Client: A lone tryptophan sits in a loop at the site I want to bind, with several arginines for company. The target is a Mut7-C RNAse domain-containing protein from Pseudomonadota, possibly just one domain of it.

Target sequence: MRFMCDEMLARLARLLRAAGYDTLLAADGGRDTPMLQQIKAEGRVLVTRDRRLAERAGPSAVLLSQDKTADQAAALAARLPIDWEHAPFTRCVIDNAPLREADEDEVGRMPADARALGGPYRACPSCGRLYWPGSHVKRMARQLHDLARMRPQA

Starting minibinder: QFKSIEEILNYVNKKGDKKLAKEIFEILLQAGGNPMIDFDGEYEFESPLSKEEKKKLLERVQKFLKENQ

Structure prediction before any mutation:
Amino acid sequence: MRFMCDEMLARLARLLRAAGYDTLLAADGGRDTPMLQQIKAEGRVLVTRDRRLAERAGPSAVLLSQDKTADQAAALAARLPIDWEHAPFTRCVIDNAPLREADEDEVGRMPADARALGGPYRACPSCGRLYWPGSHVKRMARQLHDLARMRPQA
Amino acid sequence: QFKSIEEILNYVNKKGDKKLAKEIFEILLQAGGNPMIDFDGEYEFESPLSKEEKKKLLERVQKFLKENQ
């Protein structure tokens, strides 16, 4: 399942990427028609807070009204079979690129206490960001876990 | 007059200057730090640097920002 989030849903898009879903984030000031064409061509689910955009995209679009990211995530999971722990930290949170294993040079540039963790060590091939299971990644993984446990029954 | 690397990163990110952000990210990575972003788009700077080393890095990034704006 692949997503397109409008620019108002940047936090949700980063959350979906952290869970391992291919998620595009619409550019600020981008045009609706090219975005809708891309959604159709690539088979993406549009997630938006813009009612008119959702109507143009059709019945498969998800219109969200919630302000808080956790409420947005819950509303999305009520509509779609989202697994927030699908493939955590296998995709770059910033640019959506699939992460690869970090090489020896990249691991060598990590802090000594990060190198002591034992991995997994990953790198974004697009932006060069390094991912290791430090406090930041553990906090984000906890947020994904909490969302996975809050799935609605009805 | 930024007091931390996180403040600089959040400022540049909110301004939307992707080129400047990328240049600052390279400086930080080469110095052994890793700027991580949370779900809210707020940066945390993970680094093994000592307090004194972080101060010097902050001064270097402040100078770079001043010269490139």

Consultant: Every structure and binding effect here is inferred by computation, not observed. The starting binder has no reliable placement on the target, and it is the current lead until a variant beats it.

Client: What happens with N34→S/M36→V/D38→G/E46→D in the binder?

Consultant: That variant scores below the start. All four strand residues get smaller, and glycine may loosen the first strand. Neither design docks convincingly, so contacts offer no explanation.

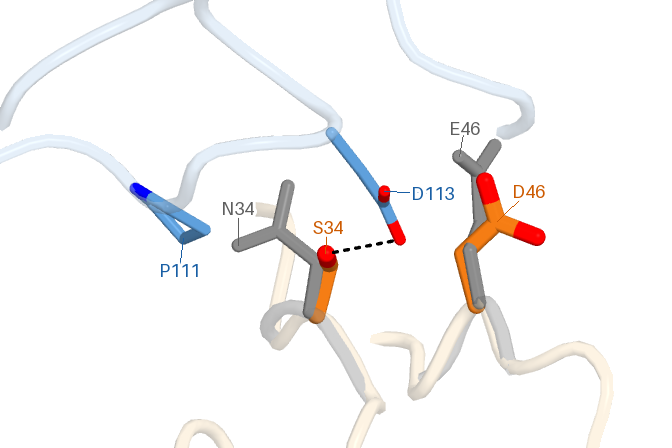
E46→D and N34→S near target P111 and D113, with the old binder overlaid on the new pose, old side chains gray, new ones orange and target residues blue. Only one of the repeated predictions is pictured each time, with dashes for its possible hydrogen bonds; a bond that most other predictions lack is treated as absent in the text.

Client: And F25→T/D40→R/G41→A/S47→R?

Consultant: It is predicted to weaken binding. The second helix loses an aromatic ring, the second strand gains a methyl group and two loop positions turn positive. The placement stays uncertain, and no single edit can be blamed.

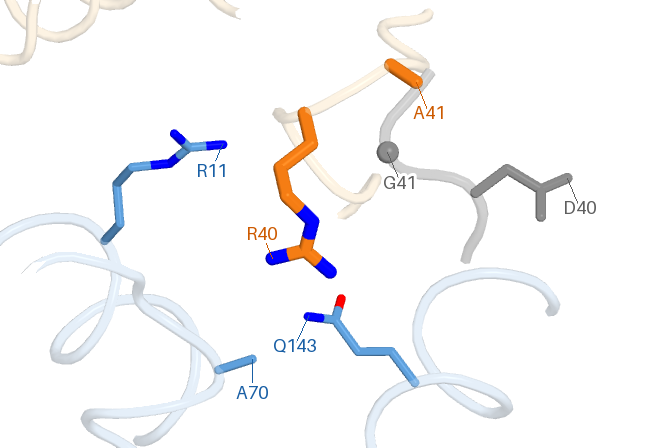
D40→R and G41→A with target R11, A70 and Q143, the old binder overlaid on the new pose.

Client: How about F25→I/N34→H/S47→L/P48→D?

Consultant: This set is expected to hurt too. It puts a branched side chain in the second helix, a ring in the first strand and a more flexible residue in place of a loop proline. No dependable interface emerges.

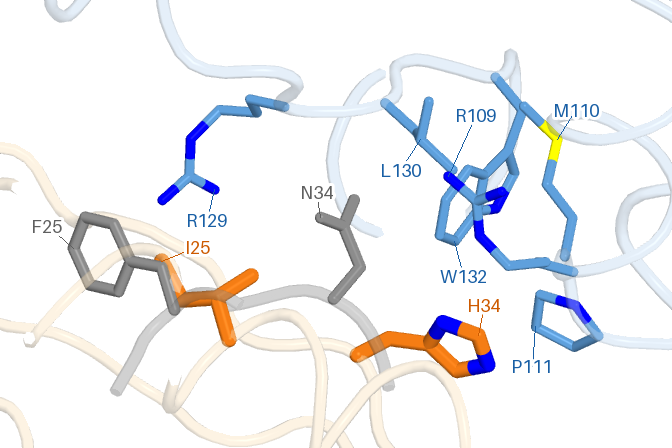
N34→H and F25→I with target R109, M110, P111, R129, L130 and W132.

Client: What does D40→Y do alone?

Consultant: It scores below the start. A loop acid becomes an aromatic residue. Losing negative charge might matter at an arginine-rich site, though no trustworthy contacts support that.

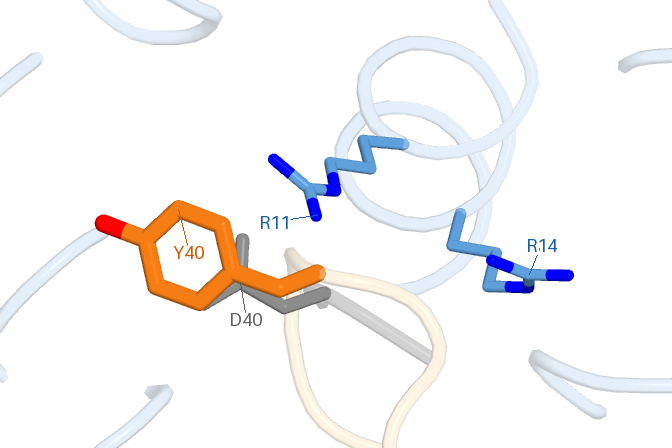
D40→Y with target R11 and R14.

Client: What about F25→L/F39→M/G41→Y/E46→F?

Consultant: The variant is predicted to bind more weakly. Aromatic rings leave the second helix and a loop, and appear on the second strand. The binder still finds no definite position, so the cause is unclear.

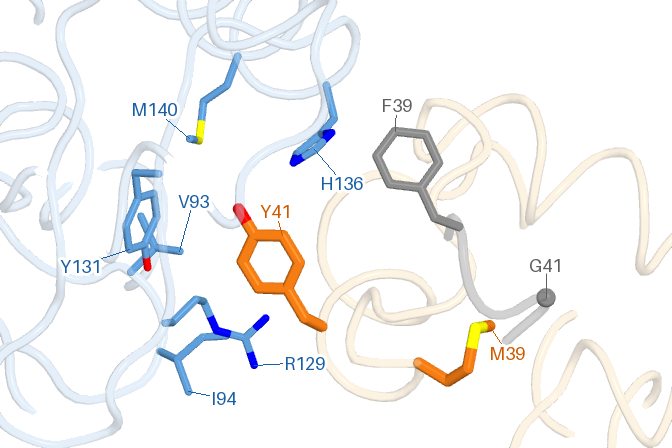
F39→M and G41→Y with target V93, I94, R129, Y131, H136 and M140, the old binder overlaid on the new pose.

Client: Does E44→I make a difference?

Consultant: It scores about level with the start, which stays the current lead. Isoleucine suits a strand backbone, but trading this acid for it settles no binding mode.

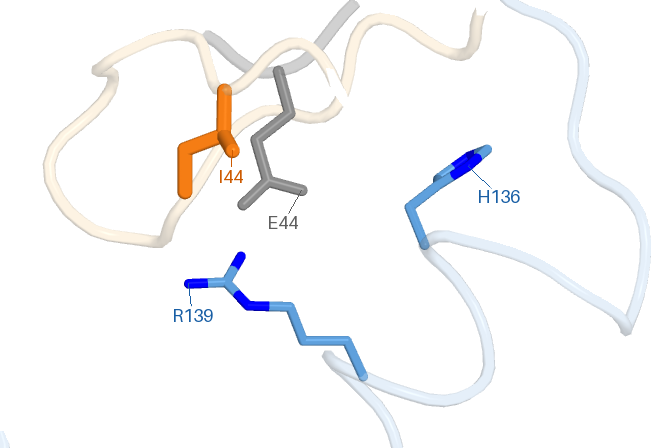
E44→I with target H136 and R139.

Client: And D38→Y?

Consultant: Weaker binding is predicted. A bulky ring replaces a small acid on the first strand, and there are no reliable contacts before or after to say why.

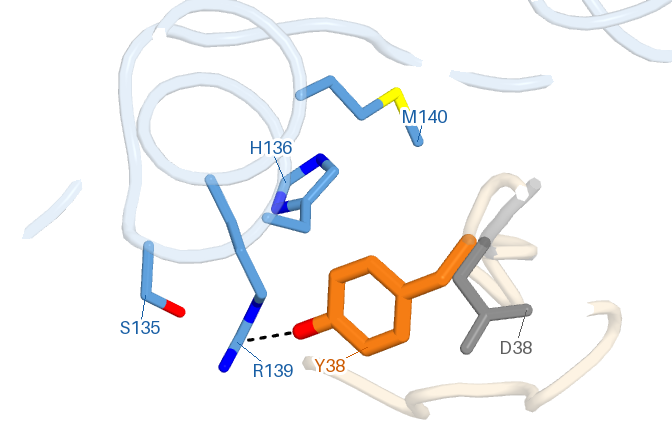
D38→Y with target S135, H136, R139 and M140.

Client: What if the edit is E44→R?

Consultant: That is expected to hurt. Since isoleucine made little difference here, the added positive charge may matter more than the lost acid. With the docking unresolved, this remains a guess.

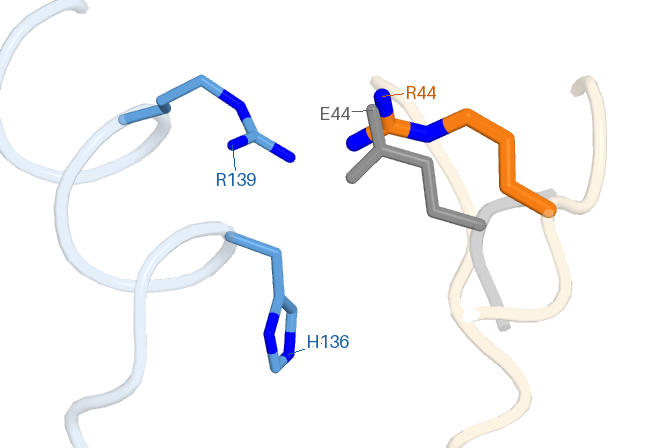
E44→R with target H136 and R139.

Client: How does N10→K/A21→L/P35→A/Y43→W fare?

Consultant: It scores far above the start and becomes the current lead, with a well-defined interface. Binder W43, on the second strand, rests against target I94. Binder A35, on the first strand, makes a backbone hydrogen bond to target R129. Proline lacks a backbone NH, so removing it may ease strand pairing. In the binder's helices, L21 just grazes target I94 and C127, while K10 makes no lasting contact. The four edits arrive together, so this variant cannot apportion credit.

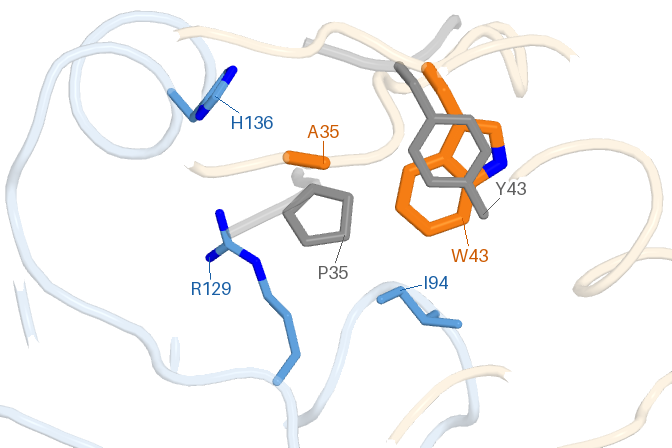
P35→A and Y43→W with target I94, R129 and H136.

Client: What follows from reversing just one, W43→Y?

Consultant: The variant falls far below the current lead. The packing against target I94 goes, along with any clear placement. Tryptophan's larger ring system probably covers that hydrophobic side chain better. The lead depends on W43, though it may need the other three edits too.

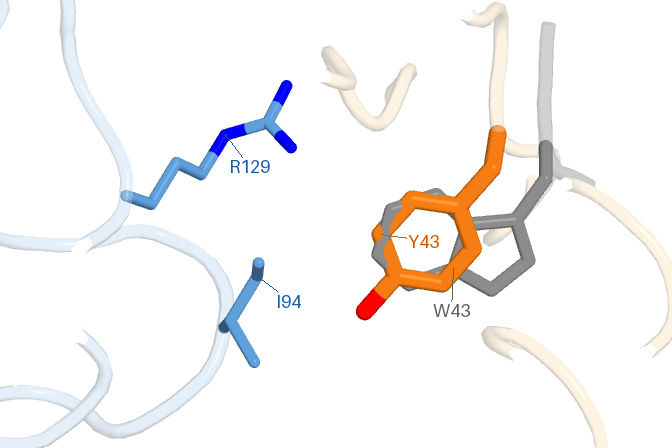
W43→Y with target I94 and R129.

Client: With W43 kept, what about K22→R/L29→I/N34→L/A35→M?

Consultant: These are predicted to weaken binding greatly, and the docking becomes uncertain. In the lead, binder K22 lies against target C127 and G128, and binder L29 against target R109 and W132, the site's tryptophan. Binder N34 also touches W132 and hydrogen-bonds to target R129 and H136, which a leucine side chain cannot do. Methionine might also crowd the backbone bond from binder A35 to target R129.

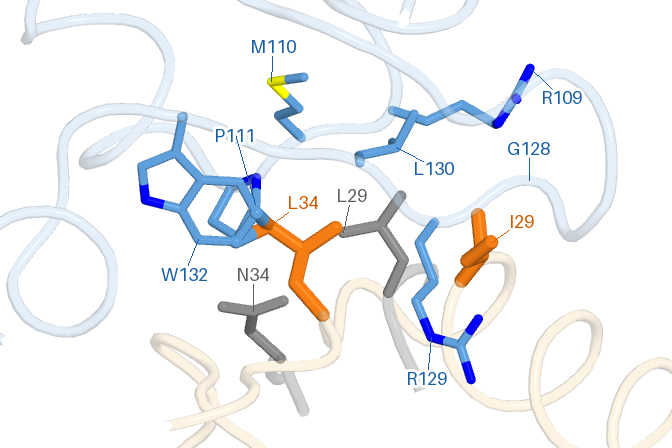
L29→I and N34→L with target R109, M110, P111, G128, R129, L130 and W132.

Client: And K18→N/N34→S/G41→L/E44→A?

Consultant: Much weaker binding is predicted, with no stable placement. In the lead, binder K18 hydrogen-bonds to target S126, while binder E44 forms a salt bridge with target R139 and a backbone hydrogen bond to target H136. Alanine cannot keep that salt bridge, and serine may be too short to replace N34. Leucine also adds bulk where binder G41 brushes target R14. Any of these could contribute.

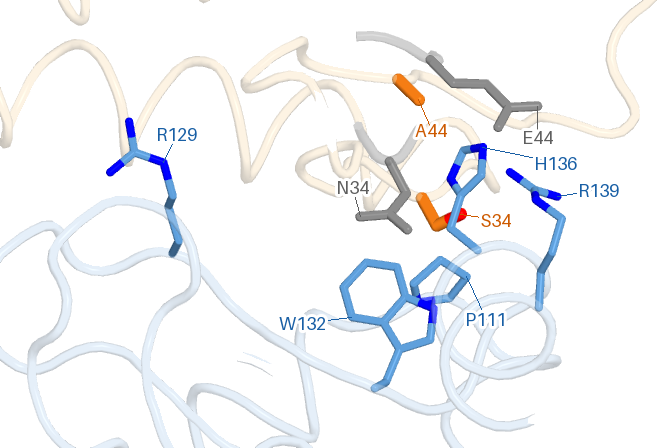
N34→S and E44→A with target P111, R129, W132, H136 and R139.

Client: What does D38→N do?

Consultant: It is predicted to strengthen binding and becomes the current lead, on top of the four edits already kept. Both aspartate and asparagine only graze target R14 and M140, so the contacts do not explain the gain. Perhaps a neutral amide is easier to shield from water at the interface's edge.

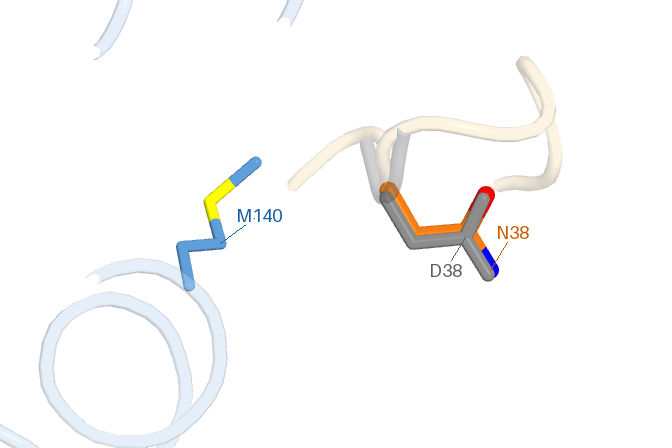
D38→N with target M140.

Client: How about L21→V/K22→R/F39→M/E46→K?

Consultant: It scores far below the current lead and loses its defined position. Binder F39 normally nestles among target R14, L15, A18, M140 and Q143, where flexible methionine may fit less well. Binder E46 hydrogen-bonds to target S135 and pairs with target R139, which would tend to repel lysine. The two helix edits also alter residues touching target C127, so the cause is not isolated.

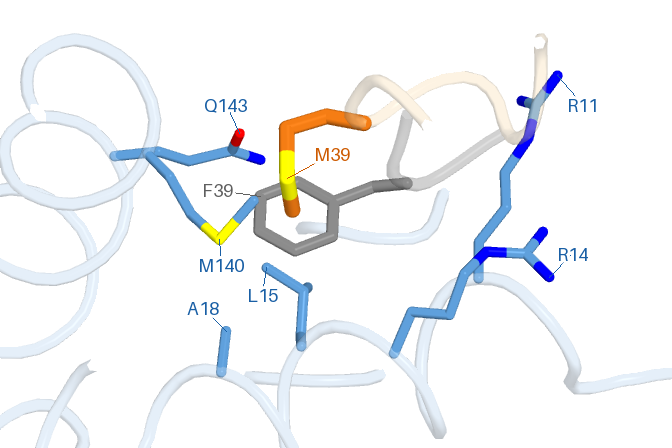
F39→M with target R11, R14, L15, A18, M140 and Q143.

Client: And I37→D on its own?

Consultant: It is expected to hurt badly. Binder I37, on the first strand, packs against target I94, and the variant no longer docks reliably. A charged group is probably a poor partner for that hydrophobic surface, and aspartate also favors strands less.

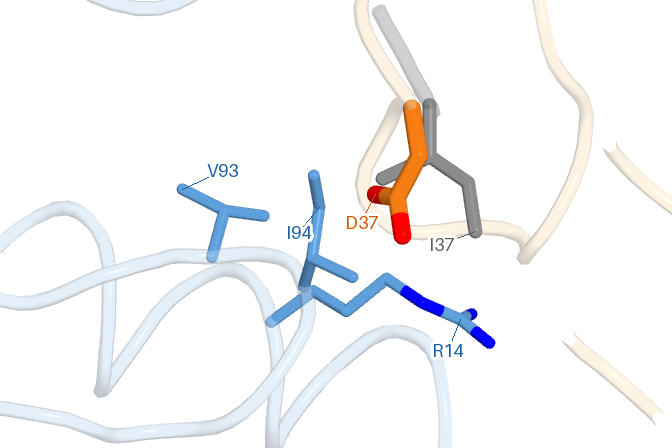
I37→D with target R14, V93 and I94, the variant overlaid on the earlier design's pose.

Client: What about L29→M/F39→W/E44→K/E46→T?

Consultant: The variant is predicted to bind far more weakly, with no clear interface left. Both binder acids that pair with target R139 disappear, one turning positive. Tryptophan may overfill the space around binder F39, and methionine may sit differently against target R109 and W132. These possibilities cannot be separated.

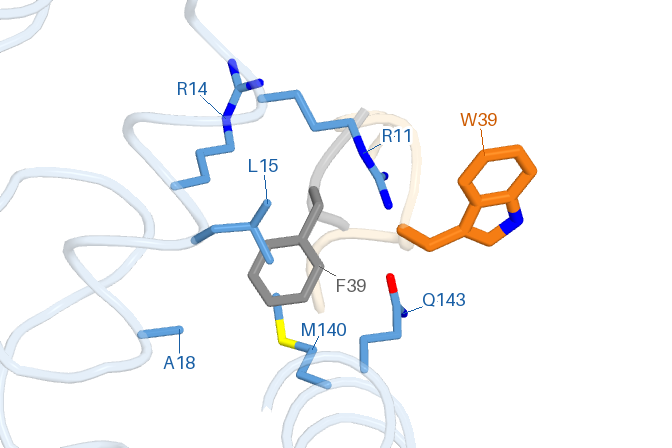
F39→W with target R11, R14, L15, A18, M140 and Q143, the variant overlaid on the earlier design's pose.

Client: What comes of G41→S?

Consultant: It scores far below the current lead, and the placement becomes unreliable. Binder G41 has only a glancing contact with target R14, too little to explain this. The start of the second strand may need a backbone shape that glycine adopts most easily, or have no room for a side chain.

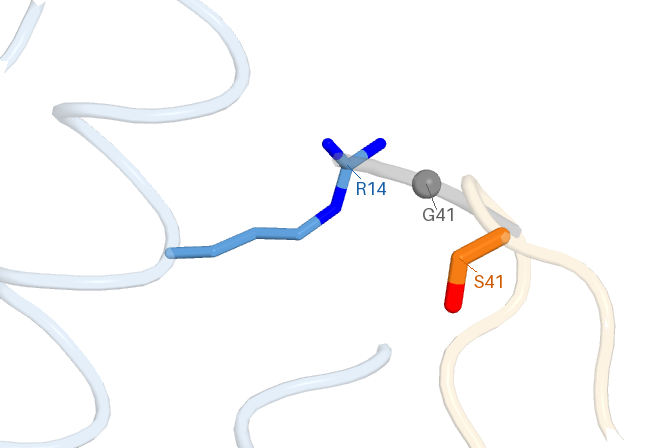
G41→S with target R14, the variant overlaid on the earlier design's pose.

Client: And K18→E/F25→R/F39→K/E44→D?

Consultant: A large loss of binding is predicted, again without a settled interface. In the current lead, binder K18 forms a salt bridge with target D95, which glutamate would likely repel. Binder F25 lies against target I94, C127 and R129, and both it and F39 swap a hydrophobic ring for a positive charge near arginines. Aspartate at binder position 44 may also fall short of target R139. No one edit is singled out.

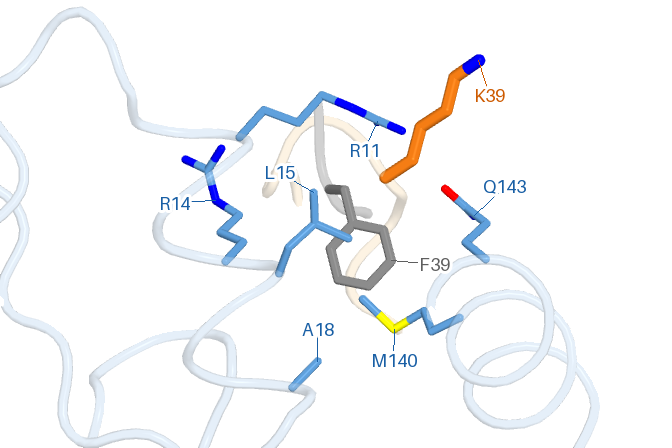
F39→K with target R11, R14, L15, A18, M140 and Q143, the variant overlaid on the earlier design's pose.

Client: Which design comes out best overall?

Consultant: The one carrying N10→K/A21→L/P35→A/D38→N/Y43→W. It scores far above the start, with a confidently predicted interface.

Final sequence: QFKSIEEILKYVNKKGDKKLLKEIFEILLQAGGNAMINFDGEWEFESPLSKEEKKKLLERVQKFLKENQ

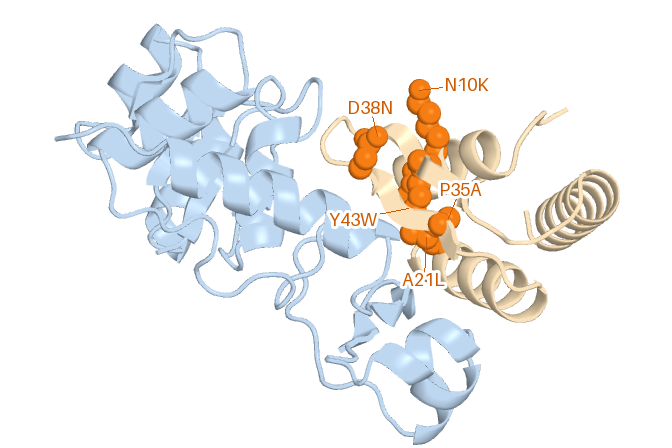
The whole final complex, with the target pale blue, the binder pale orange and side chains that differ from the start as orange spheres.

Client: So what does this target want from a binder?

Consultant: The predictions favor hydrophobic cover for target I94, supplied by binder W43, I37 and F25. Single edits support tryptophan at 43 and isoleucine at 37, as well as glycine at 41 and asparagine over aspartate at 38.

The rest leans on modelled contacts and grouped edits. Binder F39 fits against the target's helices, M36 lies among target V93, R129, Y131, H136 and M140, and L29 meets target W132. Binder K22 rests on target C127 and G128. Binder N34 and the backbone of A35 hydrogen-bond to target R129. Charges are complementary, with binder D40 facing target R11, binder E44 and E46 facing target R139, and binder K18 facing target D95.

The predictions argue against tyrosine at binder position 43, aspartate at 37 and even a side chain as small as serine at 41. More tentatively, they disfavor replacing F39, removing the hydrogen bonds of N34 or reversing those paired charges.